Residue replacements in a nanobody directed at a Pollutimonas antitoxin domain

The target is the antitoxin Xre/MbcA/ParS-like toxin-binding domain-containing protein from Pollutimonas, possibly one domain of it.

Target sequence: MDPIERILVVQHGIEAENFTNVAQSMRLSKERVAAILGMGASTLDRKIQTKKLLTTDQSERLVATAKLIGQVQTMVEESGDPKGFDAAQWFATWLDKPLSALGGHKPAEIMNTAEGRELVSKLLSTAQSGAYV

Starting nanobody, numbered sequentially along the chain: QVQLQESGGGLVQPGGSLRLSCAASGDISSFNLMGWYRQAPGHQRELVAVKNRRGITVYTESVKGRFTISRDNARKMVYLQMNSLKPEDTAVYYCNARKYGIKNGGEVADHYWGQGTQVTVSS

The two are predicted to dock like this:
């Protein structure tokens, strides 16, 4: 997706059902994903049930998560045979692994800020040399 | 499904104006972006203008200040007002609608296209 177009989509807001898709794809509860992203679970449930748009902030968090999952998929496609690989499930599992680069903290702990998500993207790129070959 | 049909193309002299229209049928309520692309012979299709449902608009640099995208939601119409036309604007112009979604955790952007309308700018 073109970066300018992604900005316009986020500013508009995306359908709340996209949150359900991310949670289902990661095989995590909605409550767990909301906690990871720093979002209120009760507000999300109401918006999902009423088929509302997420706020700009909620949309940015969710779109950034989908972008990170896409980064994982691309890395596997460039490094090997991606057949049967589940990028969303792999990412969810990886988020819960303590990393030495984080002083033993988990990537899930820094997903609630934009700076944290940028650092997660960099950590994924660094992990490529050890994890996918 | 959504159907898009363009009209309003034609031959015009340099410096002239045209207004393109795009009629949408079907349910467009879920589409995040609507806009216009163009393709000249031997070139790739390129973005001209897009507008989200809140009215925020992006134009390609070469048309800024000359082209204006607008939308009539009640009539399901999207327009492109093209002023100060140049020979470089000669192309087939396509209406486009986009639906953003997430599938299997990844981003998906579905495109829906019209058939195109020819715009020719020549003396």
């Amino acid at each position: 997706m073109d970066p300018i177009e992604r900005i316009l989509v986020v500013q508009h807001g995306i359908e709340a059902e996209n949150f359900t898709n991310v949670a289902q794809s990661m095989r995590l509860s909605k409550e767990r994903v909301a906690a990871i992203l720093g979002m209120g679970a009760s507000t999300l449930d109401r918006k999902i049930q009423t088929k509302k748009l997420l706020t700009t902030d909620q949309s940015e968090r969710l779109v950034a998560t989908a972008k990170l999952i896409g980064q994982v998929q691309t890395m596997v496609e460039e490094s090997g045979d991606p057949k049967g690989f589940d990028a969303a499930q792999w990412f969810a599992t990886w988020l819960d692994k303590p990393l030495s680069a984080l002083g033993g903290h988990k990537p899930a702990e820094i997903m609630n800020t934009a700076e944290g998500r940028e650092l997660v993207s960099k950590l994924l790129s660094t992990a490529q040399s050890g994890a996918y070959v | 499904q959504v159907q898009l049909q363009e009209s309003g193309g034609g031959l015009v002299q340099p410096g002239g104006s045209l207004r393109l229209s795009c009629a949408a049928s079907g349910d467009i309520s879920s589409f995040n972006l609507m806009g216009w692309y163009r393709q000249a012979p031997g070139h790739q299709r390129e973005l001209v203008a897009v507008k989200n449902r809140r009215g925020i608009t992006v134009y390609t640099e070469s048309v800024k200040g000359r082209f204006t995208i607008s939308r009539d939601n009640a009539r399901k119409m999207v327009y492109l007002q093209m002023n100060s036309l140049k020979p470089e604007d000669t192309a087939v112009y396509y209406c486009n609608a986009r639906k953003y979604g997430i599938k299997n955790g990844g981003e998906v952007a579905d495109h829906y296209w019209g058939q195109g309308t020819q715009v020719t700018v020549s003396s």

All structures and binding outcomes here are computed predictions, not measurements.

Following Y100→V in CDR3, the target is predicted to be bound far worse than by the starting design, the first baseline. The tyrosine lies against target M1, V9, I14 and V63, whereas the valine variant cannot be placed reliably. Valine is probably too short to span this nonpolar patch.

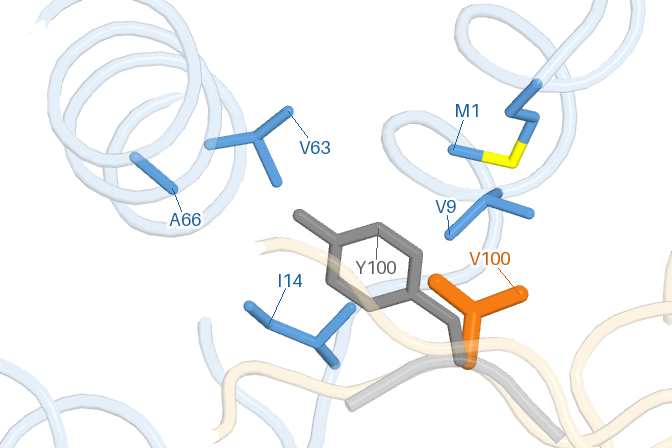
Y100→V near target M1, V9, I14 and V63, with the old side chain gray, the new one orange and target residues blue. The close-ups each come from a single predicted structure, whose polar contacts are dashed; only those that persist from model to model count as bonds in the text.

Against the target, the CDR3 variant I102→L performs far worse than the baseline in prediction. The isoleucine nestles among target N18, V22, L62 and A66, and its backbone hydrogen-bonds to target N18 and N21. Leucine yields no dependable model. Since the two differ only in branching, the site appears sensitive to shape.

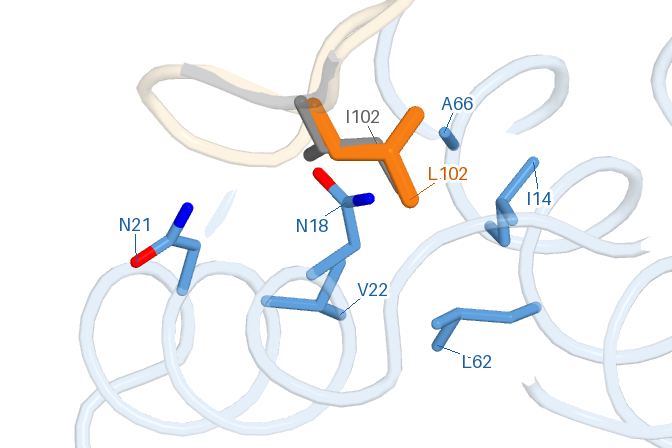
I102→L among target N18, N21, V22, L62 and A66.

With N32→H in CDR1, predicted binding is stronger than for the baseline. The asparagine only grazes target V9, H12 and G13. Histidine rests against target V9 and hydrogen-bonds to target E15, while nanobody V50 gains contact with target L8. A ring offering both a flat face and a polar edge plausibly suits this mixed surface. H32 joins the baseline.

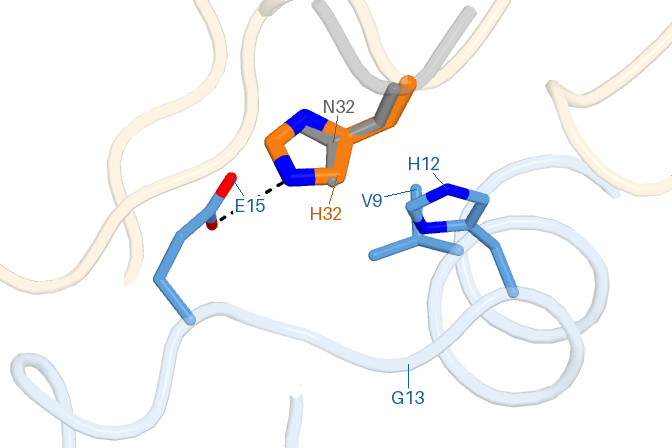
N32→H beside target V9, H12, G13 and E15.

Introduced into the baseline, R53→Y/G105→L produces a large loss in predicted binding. In CDR2, tyrosine stays against target H12 but lacks the arginine's hydrogen bond to it and salt bridge to target E15. In CDR3, leucine meets target Q73, while the backbone bonds from G105 to target N21 and S25, and from nanobody N104 to N21, disappear. Either replacement could be responsible.

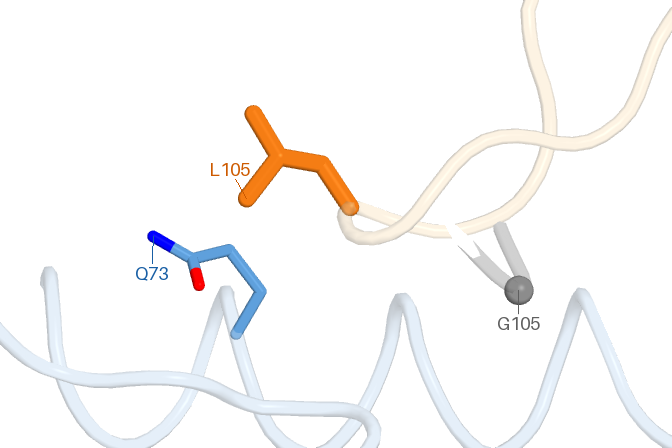
G105→L near target Q73, with the old nanobody superimposed on the new pose.

What Y100→R does to predicted binding, relative to the baseline, is reduce it sharply. No credible complex emerges to replace the tyrosine's contacts with target M1, V9, I14 and V63. Arginine has length, but its charge likely suits this hydrophobic patch poorly.

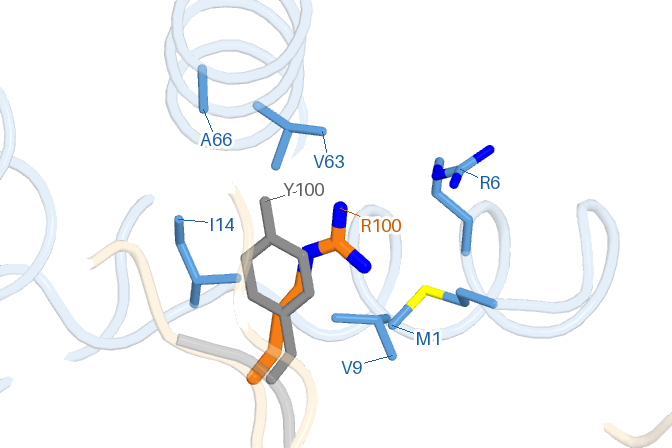
Y100→R near target M1, R6, V9, I14 and V63.

Following G101→Y/H111→R, both in CDR3, the target is expected to be bound better than by the baseline. Position 101 merely brushes target N18 before and after. At 111, a marginal approach to target E5 becomes a salt bridge, as suits a long cationic side chain. That bridge may explain the gain, but neither replacement is tested alone. Both are carried forward.

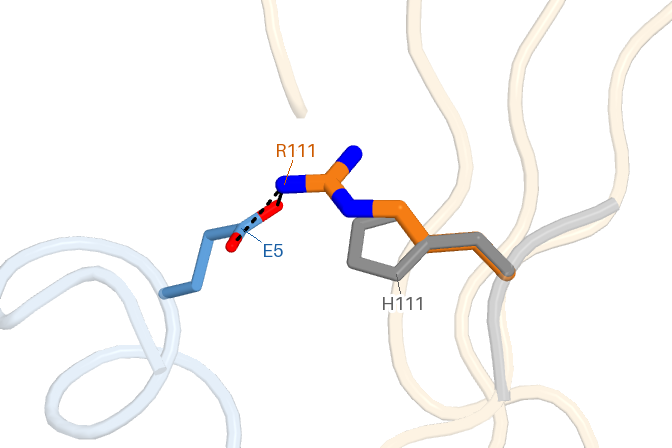
H111→R beside target E5.

The CDR2 variant N52→Y performs worse than the baseline in the model. Asparagine hydrogen-bonds to the backbone of target L8 and touches target L8 and H12; tyrosine keeps only the nonpolar L8 contact. Nanobody H32 switches its bond from target E15 to E5, and nanobody L33 loses target E5 and L8, suggesting that the bulky ring disturbs CDR1.

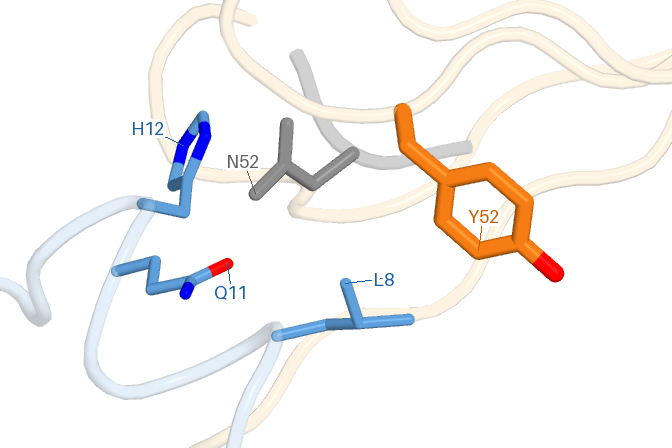
N52→Y beside target L8, Q11 and H12.

With V58→A in CDR2, computed binding is stronger than for the baseline. Both side chains contact target I4 and L8. Nanobody H32 loses its contact with target V9, and nanobody R54 its bond to the target Q11 backbone, so the contacts do not explain the gain. A58 is retained.

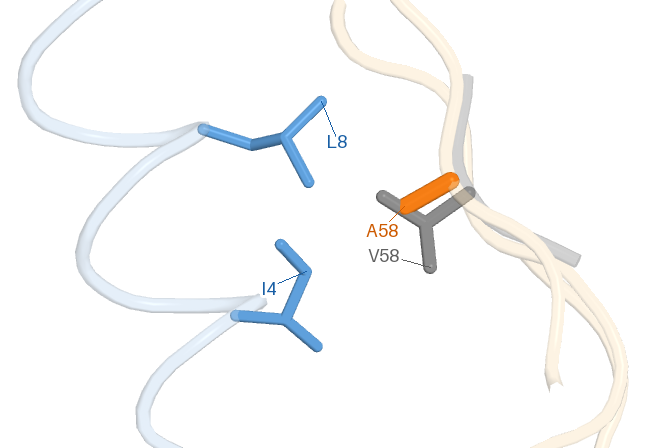
V58→A beside target I4 and L8.

Introduced into the baseline, N52→Y/I56→L in CDR2 produces a large predicted loss. Tyrosine again forfeits the bond to the target L8 backbone, and leucine trades the isoleucine's contact with target Q11 for a faint one with L8. Nanobody H32 again turns from target E15 to E5, and nanobody L33 leaves target L8 and V9. Leucine may compound the damage, although the baseline has changed since tyrosine was tried alone.

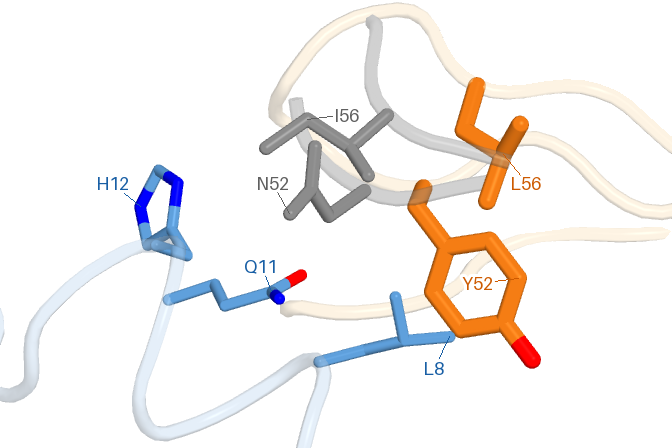
N52→Y/I56→L near target L8, Q11 and H12.

Relative to the baseline, L33→Y/G106→M reduces predicted binding. In CDR1, leucine covers target E5, L8 and V9; tyrosine adds a hydrogen bond to E5 but gives up L8. In CDR3, methionine reaches target I69, G70 and Q73, where glycine scarcely met the surface. The additions may not compensate for the lost L8 contact, though the two effects cannot be separated.

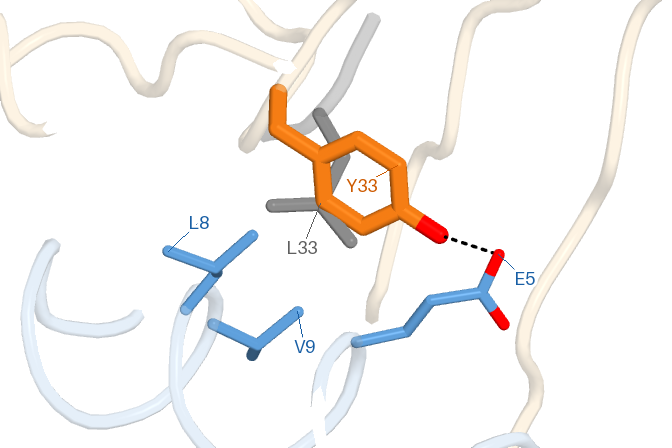
L33→Y beside target E5, L8 and V9.

Following Y100→R, now on the updated baseline, the target is predicted to be bound far worse. The tyrosine still covers target M1, V9, I14 and V63, and arginine again leaves the binding mode unresolved. The intervening replacements do not appear to relax the preference for a large uncharged residue here.

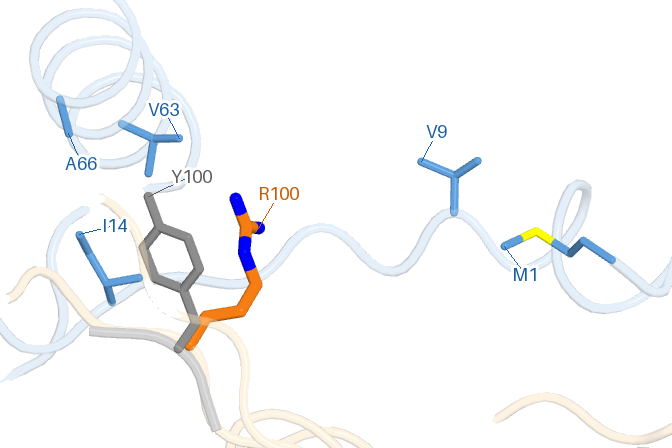
Y100→R near target M1, V9, I14, V63 and A66.

Against the target, the CDR3 variant N104→D/G105→N is modelled as performing worse than the baseline. The original pair bonds through its backbone to target N21 and, from G105, to target S25. Instead, aspartate hydrogen-bonds to S25, asparagine leans on target Q73, and nanobody E107 loses target K67. Both variants with a side chain at 105 lose the same backbone bonds, hinting that this turn needs glycine, though neither isolates it.

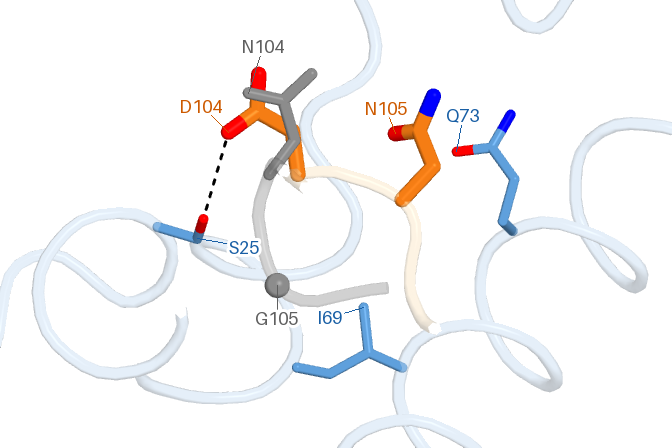
N104→D/G105→N near target S25, I69 and Q73, with the old nanobody superimposed on the new pose.

With L33→T/G106→A in place, predicted binding is weaker than for the baseline. The shorter, more polar threonine hardly reaches target E5, L8 and V9, which leucine covers, while position 106 remains peripheral. Nanobody R98 gains target M1, and nanobody A58 loses target I4. Poorer packing at 33 is a plausible cause, but both variants there also replace G106.

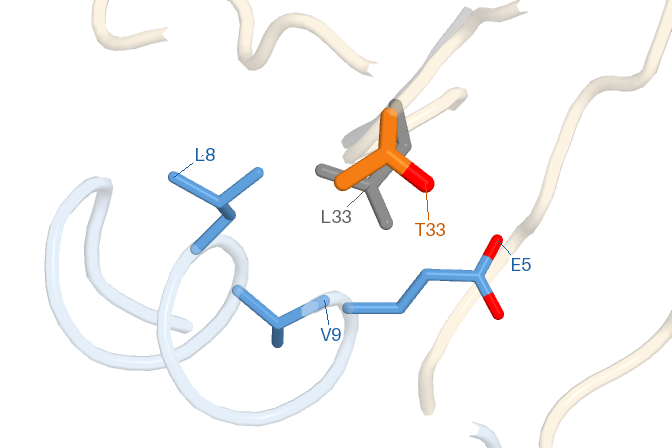
L33→T beside target E5, L8 and V9.

Introduced into the baseline, R54→G in CDR2 produces a gain in predicted binding. Arginine lies against target H12 and bonds to its backbone; glycine bonds to H12 through its own backbone. Nanobody N52 loses H12, but H32 regains target V9, and R53 forms a bond to the target G13 backbone and a salt bridge with target E15. Glycine may let the loop settle more favorably, and it enters the baseline.

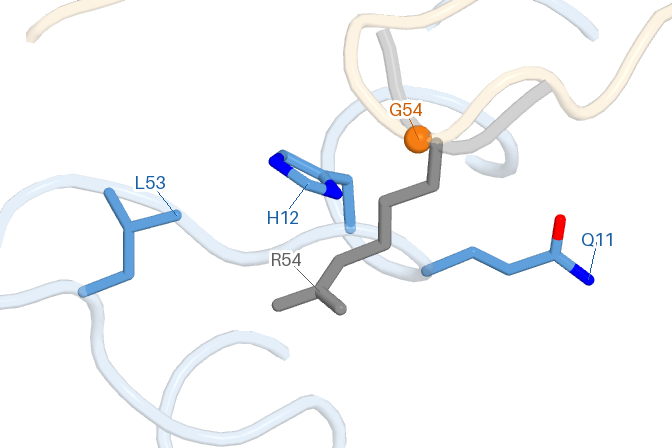
R54→G near target Q11, H12 and L53.

What R53→A does to predicted binding, relative to the baseline, is essentially nothing. Alanine keeps the contact with target H12 but loses those with target G13, E15 and L53, while nanobody N52 regains H12. The arginine's polar bonds apparently add little net benefit, perhaps because water competes for them. The baseline keeps R53.

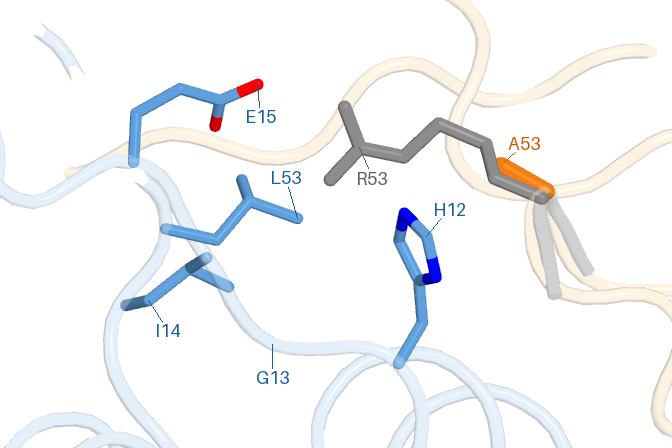
R53→A near target H12, G13, E15 and L53.

Following A109→E in CDR3, the target is expected to be bound about as well as by the baseline. Both residues touch target M1. Nanobody V50 loses target L8 and nanobody R111 loses its salt bridge with target E5, which cautions against treating that bridge as essential. A109 stays.

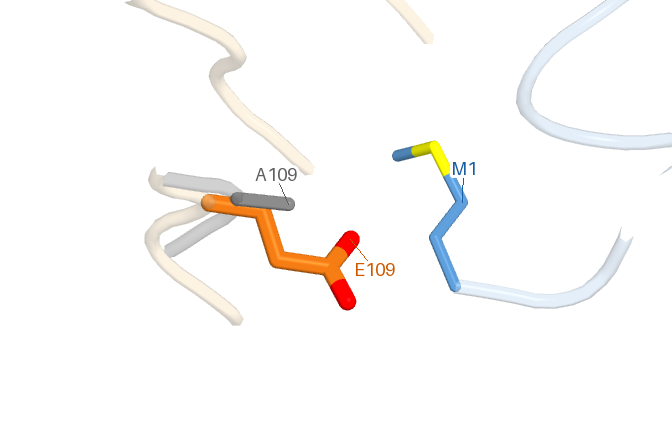
A109→E beside target M1.

Against the target, the CDR3 variant E107→L performs far worse than the baseline in prediction. Glutamate forms a salt bridge with target R6 and lies along target A66 and K67; leucine instead contacts target R6, V9 and V63. Nanobody I102 and N104 gain contacts, while V50, R53 and I56 each lose one. The added hydrophobic contact seemingly cannot replace an acid between two basic residues.

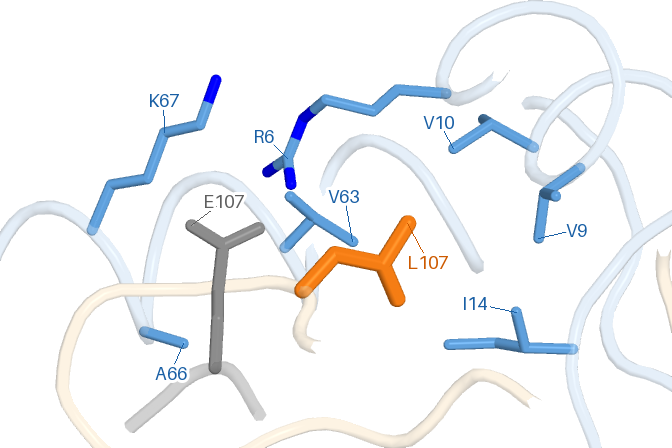
E107→L among target R6, V9, V63, A66 and K67.

The best design overall carries N32→H/R54→G/V58→A/G101→Y/H111→R and is predicted to bind far better than the start, with a confidently modelled interface.

Final sequence: QVQLQESGGGLVQPGGSLRLSCAASGDISSFHLMGWYRQAPGHQRELVAVKNRGGITAYTESVKGRFTISRDNARKMVYLQMNSLKPEDTAVYYCNARKYYIKNGGEVADRYWGQGTQVTVSS

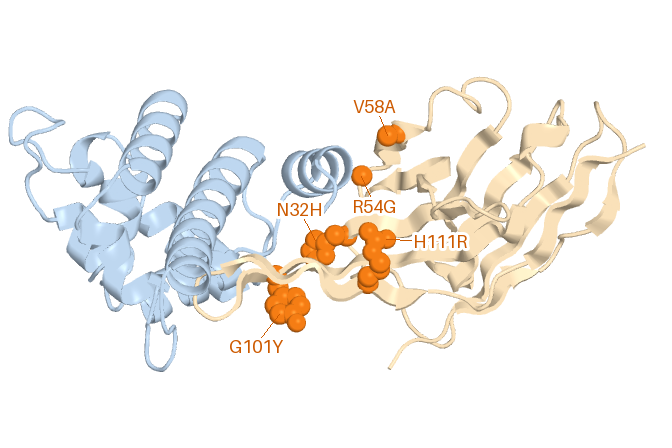
The final complex, with the target pale blue, the nanobody pale orange and side chains that differ from the start as orange spheres.

The predictions favor an interface carried largely by three CDR3 residues: aromatic Y100 over target M1, V9, I14 and V63, β-branched I102 against target V22, L62 and A66, and acidic E107 at target R6. Around target L8 they favor a small polar residue at nanobody position 52, alanine at 58 and, less certainly, leucine at 33. Histidine at 32 suits target V9 and E15, and glycine at 54 suits target H12. Target E5 is met by nanobody Y37, R98 and R111, although the first two are untested and the last appears dispensable. Nanobody positions 53 and 109 tolerate alanine and glutamate, respectively.

The predictions disfavor shrinking or charging nanobody position 100, changing the branching at 102, making 107 hydrophobic, placing a bulky ring at 52 and, tentatively, adding a side chain at 105.